# Mutating a minibinder against an ArsR-type helix-turn-helix domain

The target is an HTH ArsR-type domain-containing protein from Bacteroidota, and the sequence used may be just one domain of it. Its site is mostly helical, mixing nonpolar side chains with charged ones.

Target sequence: MTTNLKELEKMAKALGDVNRLKILEFLAQQGGSGSCSAILGCLNLAQPSVSHHLKVLTQAGLIAAEKEGRNFTYSLQPAGFNTFISGISFGRSPIK

Starting binder, 81 residues: SEEDEEEIEELERLISVLITAAKTMWKFAKKLAAKAKEDGDDGENAEFTRSLWNFLIEFMKALFEFVDELRERIRRERARR

Modelled complex:
Amino acid sequence: MTTNLKELEKMAKALGDVNRLKILEFLAQQGGSGSCSAILGCLNLAQPSVSHHLKVLTQAGLIAAEKEGRNFTYSLQPAGFNTFISGISFGRSPIK
Amino acid sequence: SEEDEEEIEELERLISVLITAAKTMWKFAKKLAAKAKEDGDDGENAEFTRSLWNFLIEFMKALFEFVDELRERIRRERARR
């Protein structure tokens, strides 16, 4: 319970910000991935703010950063979405 | 006791975090659905947008279910004597 509550709170905080939701929407519209520079172009925010949002989303498991040469590509993690949903109260512990 | 009251306060703080997040996600999901309807679902990446929308909806459902569970736990703690 306590571990699930901490993970739930982390995910809720990550998703409780309109700019982070816009980043996820942008990545979805780009076919699931995009560069930091592309994400900067879709938001009206300074680079340090976008970098912070990307860290929060990565730490929550919603996106992953992958090194492609000298740059990073950020990708949606749909498997992380499904794993998280099944792991909280829906799939394994309906009553306790 | 003092520990019981601290636990209730922590649960109430968590409820507030979850409700705030759910409201933010709900407003965004409505905009996402309206935008998809306007575009006619013909966009090259409509599948990814629907996947994100479905995730937000399912997670909001989970948040509300957990909020209900937490409120029930608080009721039981307050009734314990």
């Amino acid at each position: 319970m306590t571990t699930n509550l901490k993970e739930l709170e982390k995910m809720a905080k990550a998703l409780g910000d309109v700019n982070r939701l816009k980043i996820l929407e942008f990545l979805a519209q780009q076919g699931g991935s995009g560069s930091c520079s592309a994400i900067l172009g879709c938001l009206n925010l300074a680079q340090p703010s976008v970098s912070h949002h990307l860290k929060v989303l990565t730490q929550a498991g919603l996106i992953a950063a992958e090194k492609e040469g000298r740059n990073f590509t950020y990708s949606l993690q749909p498997a992380g979405f499904n794993t998280f949903i099944s792991g909280i109260s829906f799939g394994r512990s309906p009553i306790k | 006791s003092e520990e019981d009251e601290e636990e209730i306060e922590e649960l109430e703080r968590l409820i507030s975090v979850l409700i705030t997040a759910a409201k933010t996600m709900w407003k965004f999901a409505k905009k996402l659905a309206a935008k998809a309807k306007e575009d006619g679902d013909d966009g090259e990446n409509a599948e990814f947008t629907r996947s994100l929308w479905n995730f937000l909806i399912e997670f909001m459902k989970a948040l509300f279910e957990f909020v209900d569970e937490l409120r029930e736990r608080i009721r039981r703690e307050r009734a314990r004597r």

Binder helix 1 lies along the target from Leu5 to Glu25, while helix 2 also reaches target Phe81, Phe84 and Ile85. All structures and outcomes here are computer predictions, unchecked by experiment.

Each step mutates the working design, the best binder so far, and is compared with it. Residues belong to the binder unless marked as the target's.

## Step 1: asparagine in place of Arg13, valine in place of Phe55, isoleucine in place of Lys61

The variant ranks far worse and cannot be placed reliably on the target. In the working design, Arg13 forms a salt bridge with target Glu9, Phe55 rests on target Leu15, Leu62, Phe81 and Ile85, and Lys61 is peripheral. No single mutation can be blamed.

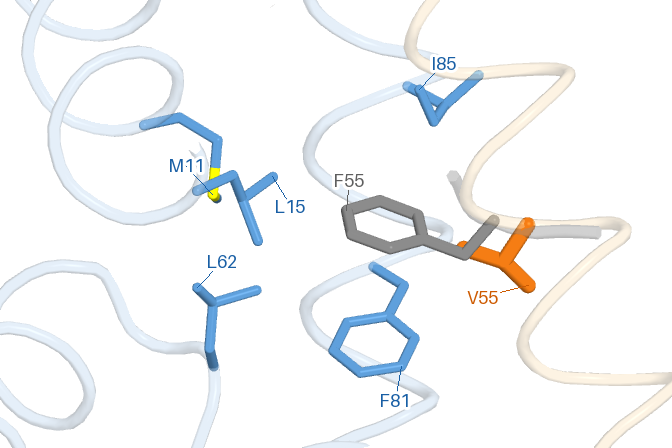
Valine in place of Phe55, overlaid on the earlier pose near target Leu15 and Phe81, with the old side chain gray, the new orange and target residues blue. Throughout, dashed lines are the polar contacts of just the one model drawn; some don't hold up in repeat predictions, and the text doesn't count them.

## Step 2: isoleucine in place of both Phe28 and Leu56, lysine in place of Ala62

This set also ranks far worse, with no trustworthy pose. Phe28 and Leu56 normally meet target Leu21, and Ala62 meets target Ile88. Isoleucine's early branching may fit poorly, or lysine may bring charge against a nonpolar surface.

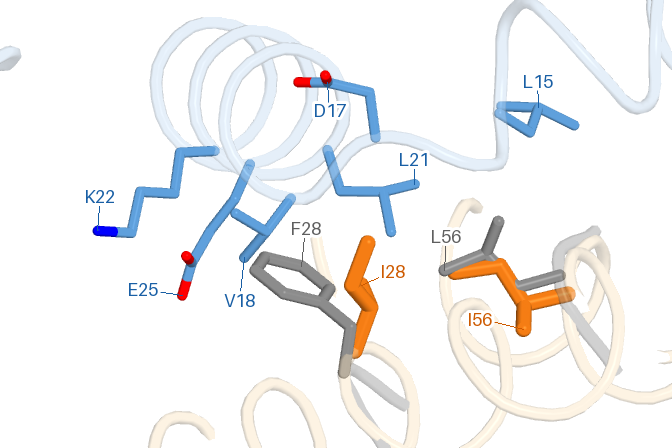
Isoleucine in place of Phe28 and Leu56, overlaid on the earlier pose near target Leu21, Lys22 and Glu25.

## Step 3: isoleucine in place of Val17, valine in place of Phe48, aspartate in place of Phe55

The ranking holds about level, so the starting design stays. Ile17 adds target Glu9, Val48 keeps target Ala28 and Gly31 but loses Gly32, and Asp55 retains only target Phe81. The ring at 55 appears dispensable.

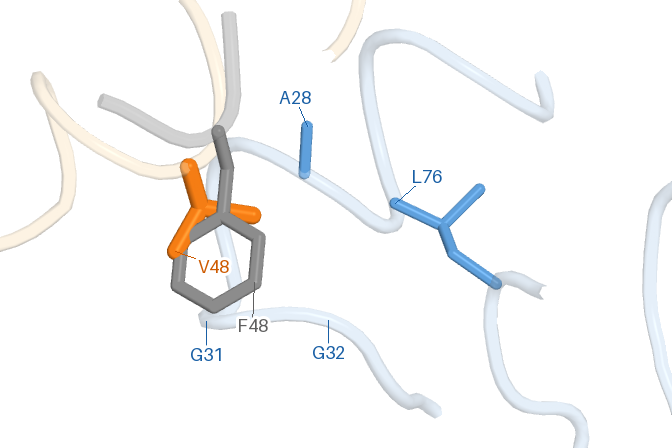
Valine in place of Phe48, near target Ala28, Gly31 and Gly32.

## Step 4: methionine in place of Phe55, alanine in place of Phe66, tryptophan in place of Glu69

These mutations rank better and are carried forward. Met55 keeps only target Phe81, which Phe59 now also reaches. Ala66 gives up packing on target Leu5, Leu8 and Ile88, and Trp69 just grazes target Gly91. These thinner contacts do not explain the gain.

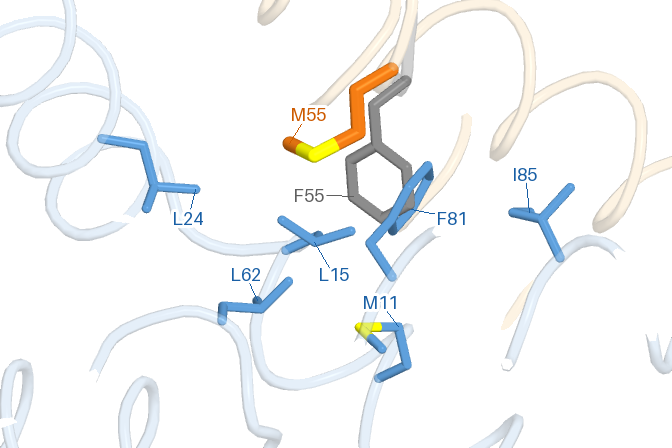
Methionine in place of Phe55, near target Leu15, Phe81 and Ile85.

## Step 5: phenylalanine in place of Leu18, methionine in place of Phe28, leucine in place of Thr49

The result ranks better and becomes the working design. The pose shifts, and where Leu18 met target Leu8, Phe18 meets target Ala12, Ile88 and Phe90. Met28 preserves the contacts with target Leu21, Lys22 and Glu25, while Leu49 has no lasting partner. The ring may cover more nonpolar surface, though its contribution is not isolated.

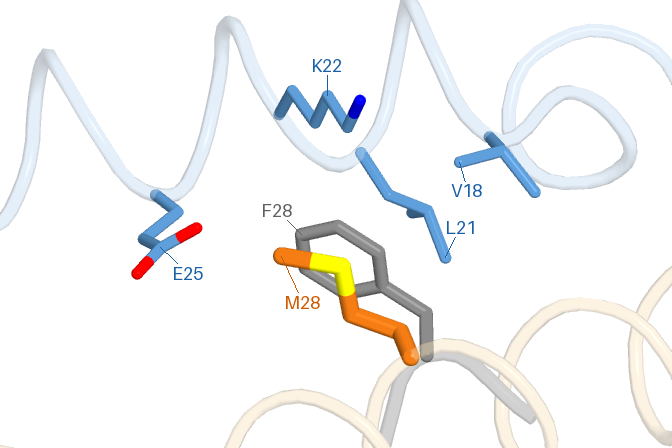
Methionine in place of Phe28, near target Leu21, Lys22 and Glu25.

## Step 6: serine in place of Glu10, leucine in place of Phe18, lysine in place of Leu52

Together these rank far worse. Ser10 loses target Leu5, and Leu18 trades the ring's partners for target Phe84. Lys52 adds a salt bridge to target Glu25, but Met28 loses that residue and Phe48 loses target Ala28. The new charge pair apparently cannot offset the lost packing.

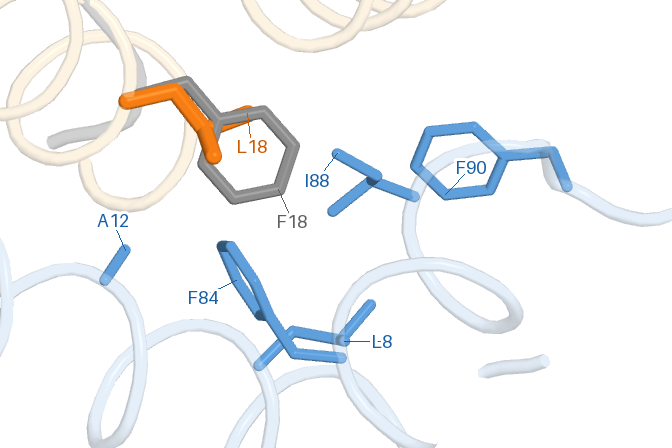
Leucine in place of Phe18, near target Ala12, Phe84, Ile88 and Phe90.

## Step 7: serine in place of Ala21, tyrosine in place of Trp53

The pair ranks about the same and is not kept. Ala21 only brushes the target, whereas Ser21 sits against target Ala12 and hydrogen bonds to its backbone. The pose shifts, restoring Arg13's salt bridge to target Glu9. Neither residue at 53 has a steady partner.

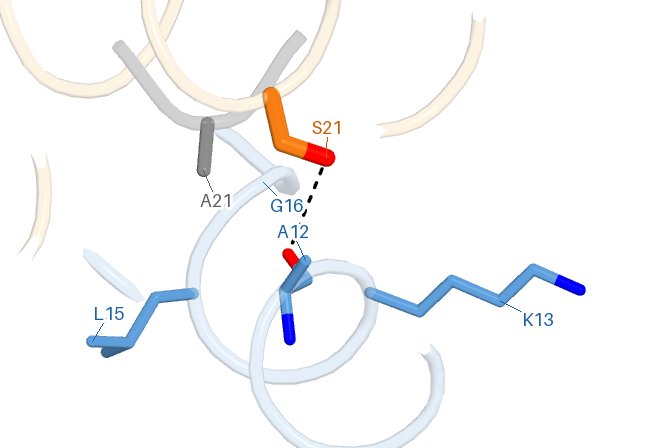
Serine in place of Ala21, near target Ala12, Leu15 and Gly16.

## Step 8: serine in place of Ala21, arginine in place of Glu72

This pairing ranks better, and both mutations enter the working design. Ser21 again bonds to the backbone of target Ala12, with a similar shift in pose; a small hydroxyl plausibly suits this close approach. Position 72 has no steady partner before or after, so contacts do not explain the difference from step 7.

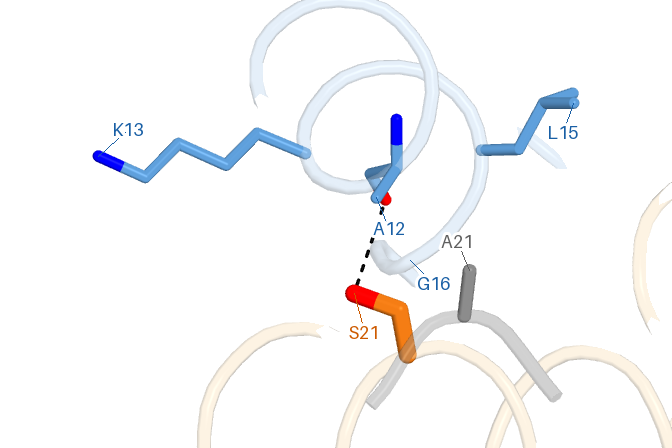
Serine in place of Ala21, beside target Ala12 and Lys13.

## Step 9: lysine in place of Glu44, glutamine in place of Ser51, leucine in place of Ala62

The ranking is essentially unchanged, and nothing is kept. Leu62 reaches target Leu8 and Ile88, where alanine only skimmed target Ile85 and Phe90. Gln51 grazes target Pro78, and loop position 44 stays free. The extra packing brings no net gain.

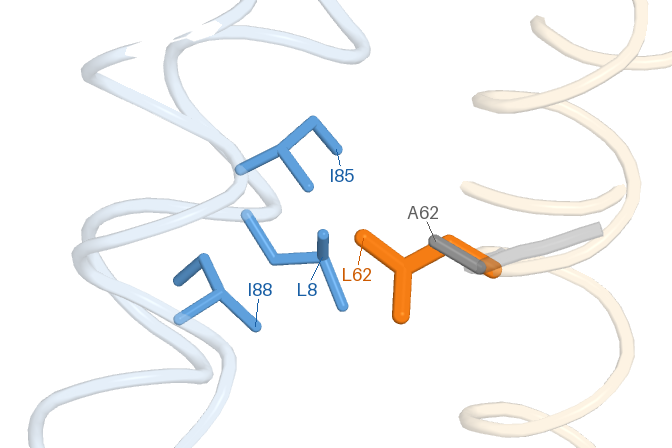
Leucine in place of Ala62, near target Leu8, Ile85 and Ile88.

## Step 10: leucine in place of Ala62, glutamine in place of Glu65

The design ranks far worse, and its placement is uncertain. Glu65 ordinarily lies against target Phe90, which Ala62 also brushes. Leu62 was tolerated in step 9, so suspicion falls on Gln65 or the combination.

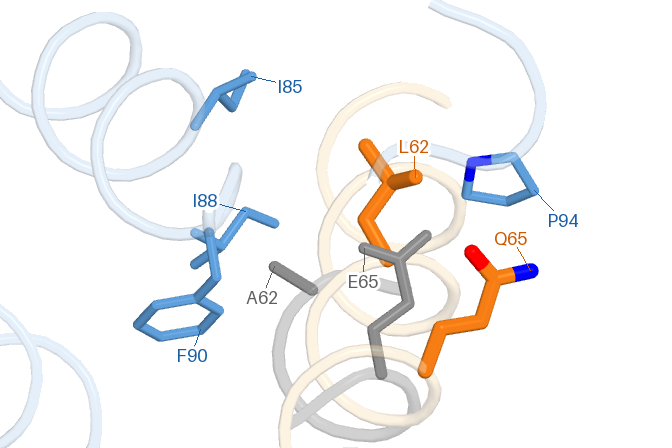
Leucine in place of Ala62 and glutamine in place of Glu65, near target Ile88 and Phe90.

## Step 11: lysine in place of Glu44, glycine in place of Phe48

A worse ranking follows. Phe48 covers target Ala28, Gly31 and Gly32, while glycine hardly reaches Ala28. Lys44 again has no steady partner and was tolerated in step 9. Glycine is the likelier cause, since it removes the side chain and tends to loosen helices.

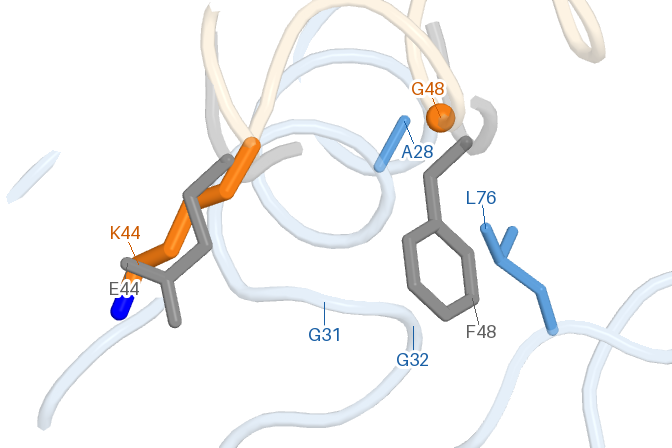
Glycine in place of Phe48 and lysine in place of Glu44, with target Ala28, Gly31 and Gly32.

## Step 12: glutamine in place of Ser51, glutamine in place of Glu65

This variant ranks level with the working design and is set aside. Gln51 again skims target Pro78, and Gln65 lies on target Phe90 as glutamate does. The charge at 65 seems unnecessary, which points to the combination as the trouble in step 10.

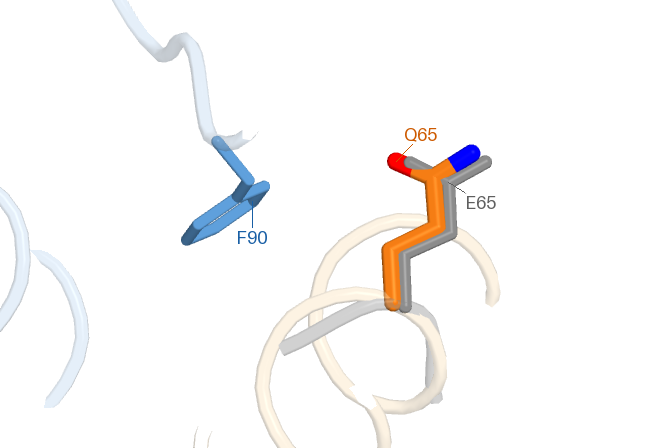
Glutamine in place of Glu65, beside target Phe90.

## Step 13: aspartate in place of Ser21, valine in place of Leu49, aspartate in place of Glu65

The trio ranks far worse and yields no dependable pose. In the working design, Ser21 bonds to target Ala12, Leu49 now meets target Ala28 and Gln29, and Glu65 meets target Phe90. Aspartate at 21 may bury a charge, and the shorter Val49 and Asp65 may lose reach.

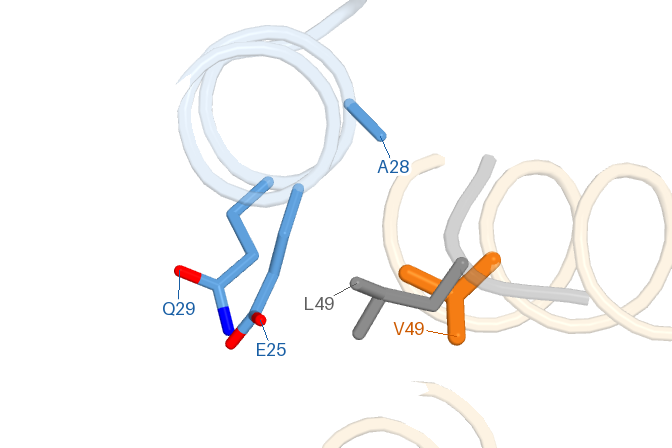
Valine in place of Leu49, near target Ala28 and Gln29.

## Step 14: arginine in place of Lys31, leucine in place of Phe48, valine in place of Leu52

These changes rank worse. Arg31 preserves the salt bridge with target Glu25, but Leu48 loses target Gly32, and Val52 gives up leucine's packing on target Leu24 and Glu25. A smaller residue at 48 was tolerated in step 3, so shortening 52 may matter more.

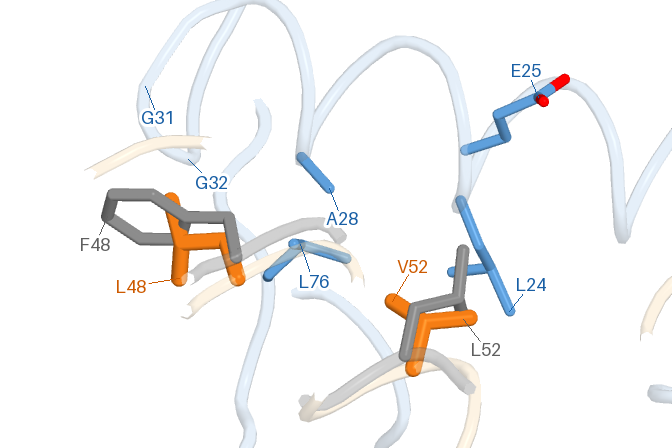
Leucine in place of Phe48 and valine in place of Leu52, near target Leu24, Ala28 and Gly32.

## Step 15: glutamine in place of Ser51, valine in place of Met60

The pair ranks worse. Gln51 now rests on target Pro78, and neither residue at 60 steadily touches the target. Gln51 was tolerated earlier, so valine may be disturbing the binder's own fold; the contacts offer no explanation.

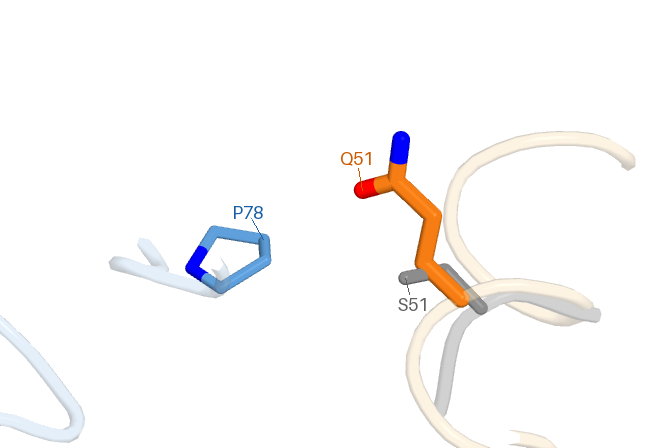
Glutamine in place of Ser51, beside target Pro78.

## Step 16: isoleucine in place of Met25, glutamate in place of Arg76

Here the design ranks worse. Ile25 keeps methionine's contact with target Leu15, Glu76 newly grazes target Ile95 and Lys96, and Leu63 loses target Ala12. The stiffer isoleucine may alter how the helices sit, but either mutation could be responsible.

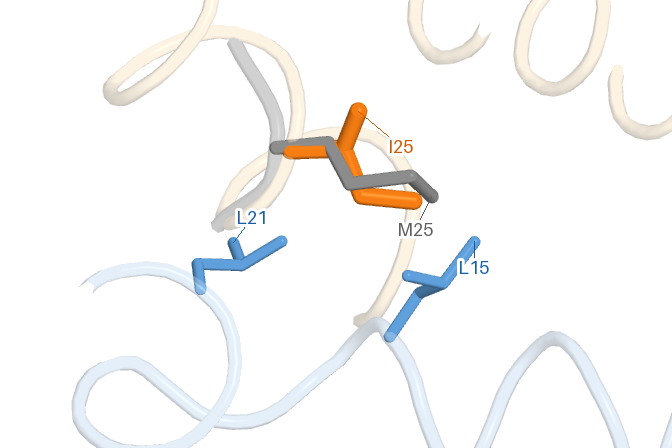
Isoleucine in place of Met25, near target Leu15 and Leu21.

## Step 17: lysine in place of Phe18, tyrosine in place of both Phe59 and Leu63

This combination ranks far worse, leaving no credible pose. All the original residues meet target Leu8 and Ala12, and Phe59 extends to target Met11, Leu15, Phe81 and Phe84. Charge and hydroxyl groups probably suit this oily patch poorly.

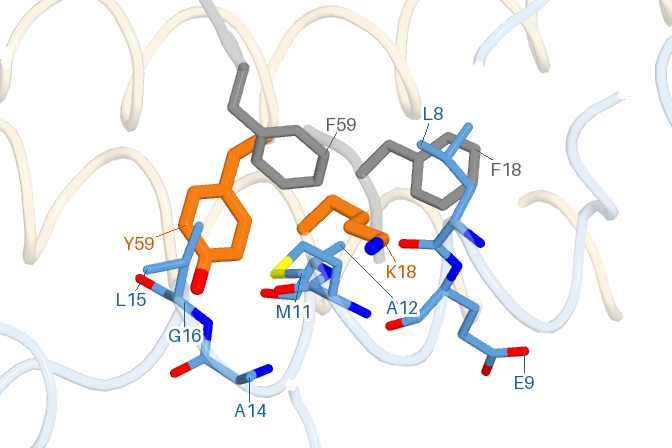
Tyrosine in place of Phe59 and lysine in place of Phe18, overlaid on the earlier pose near target Leu8, Ala12 and Leu15.

## Step 18: methionine in place of Lys35, lysine in place of Glu58, tryptophan in place of Phe59

The mutations rank far worse. Trp59 hydrogen bonds to the backbone of target Phe81 and gains target Ile85, but loses target Leu8 and Ala12. Lys58 loses target Phe81, while Met35 settles on target Glu25 and Gln29. The larger ring may not fit where phenylalanine does.

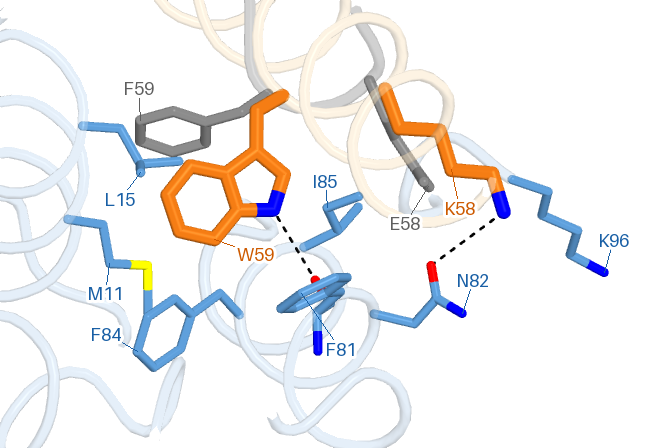
Tryptophan in place of Phe59 and lysine in place of Glu58, near target Leu15, Phe81 and Ile85.

## Step 19: histidine in place of Lys31, asparagine in place of Phe48, tyrosine in place of Ala66

The variant ranks worse. His31 replaces the salt bridge to target Glu25 with a hydrogen bond, and Asn48 bonds to the backbone of target Ala28 but leaves target Gly31 and Gly32. Tyr66 moves from target Phe90 to Leu5, Leu8 and Ile88, while Leu14 and Phe18 lose target Leu5, suggesting crowding.

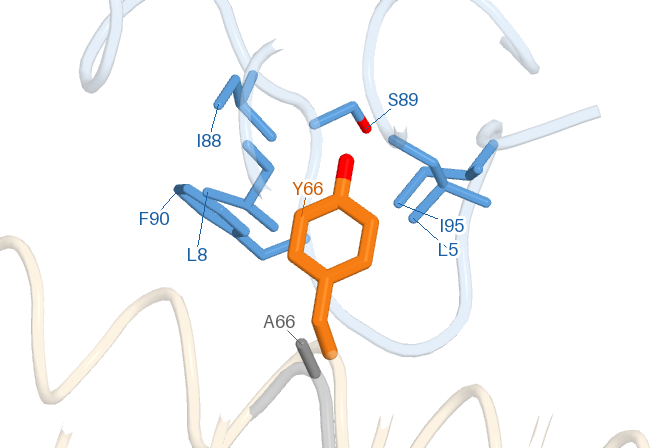
Tyrosine in place of Ala66, near target Leu5, Leu8, Ile88 and Phe90.

## The final design and what the target favors

The best design comes from step 8 and carries the mutations of steps 4, 5 and 8. It ranks far better than the start, with a confidently predicted interface.

Final sequence: SEEDEEEIEELERLISVFITSAKTMWKMAKKLAAKAKEDGDDGENAEFLRSLWNMLIEFMKALFEAVDWLRRRIRRERARR

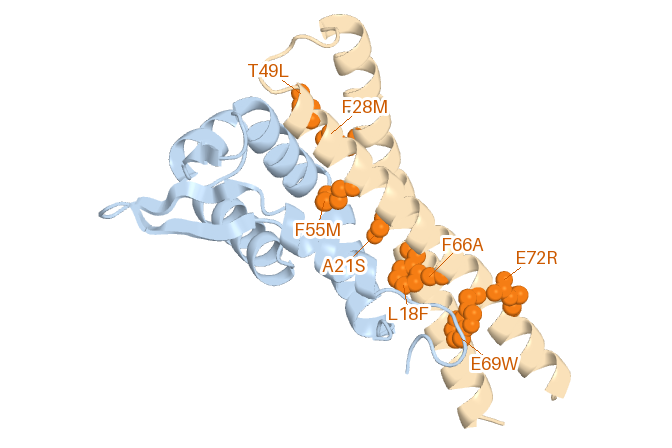
The final complex, with the target pale blue, the binder pale orange and side chains that differ from the start as orange spheres.

Because mutations came in groups, individual preferences are inferences. The predictions favor a nonpolar center, with Phe18, Phe59 and Leu63 around target Leu8 and Ala12, and Met25 and Met55 on target Leu15. Small residues suit position 21, where serine bonds to the backbone of target Ala12, and position 66, beside target Phe90.

Farther along, they favor hydrophobic side chains with enough reach: Met28 on target Leu21, Leu52 on target Leu24, and Phe48 and Leu49 on target Ala28. Arg13 and Lys31 supply positive partners for target Glu9 and Glu25.

The predictions argue against charge at 18, 21 or 52, tyrosine or tryptophan at 59, glycine at 48, and valine or isoleucine at helical positions 25, 28, 49, 52, 56 and 60. New hydrogen bonds or salt bridges do not appear to repay lost packing, and mutations tolerated separately can rank far worse together.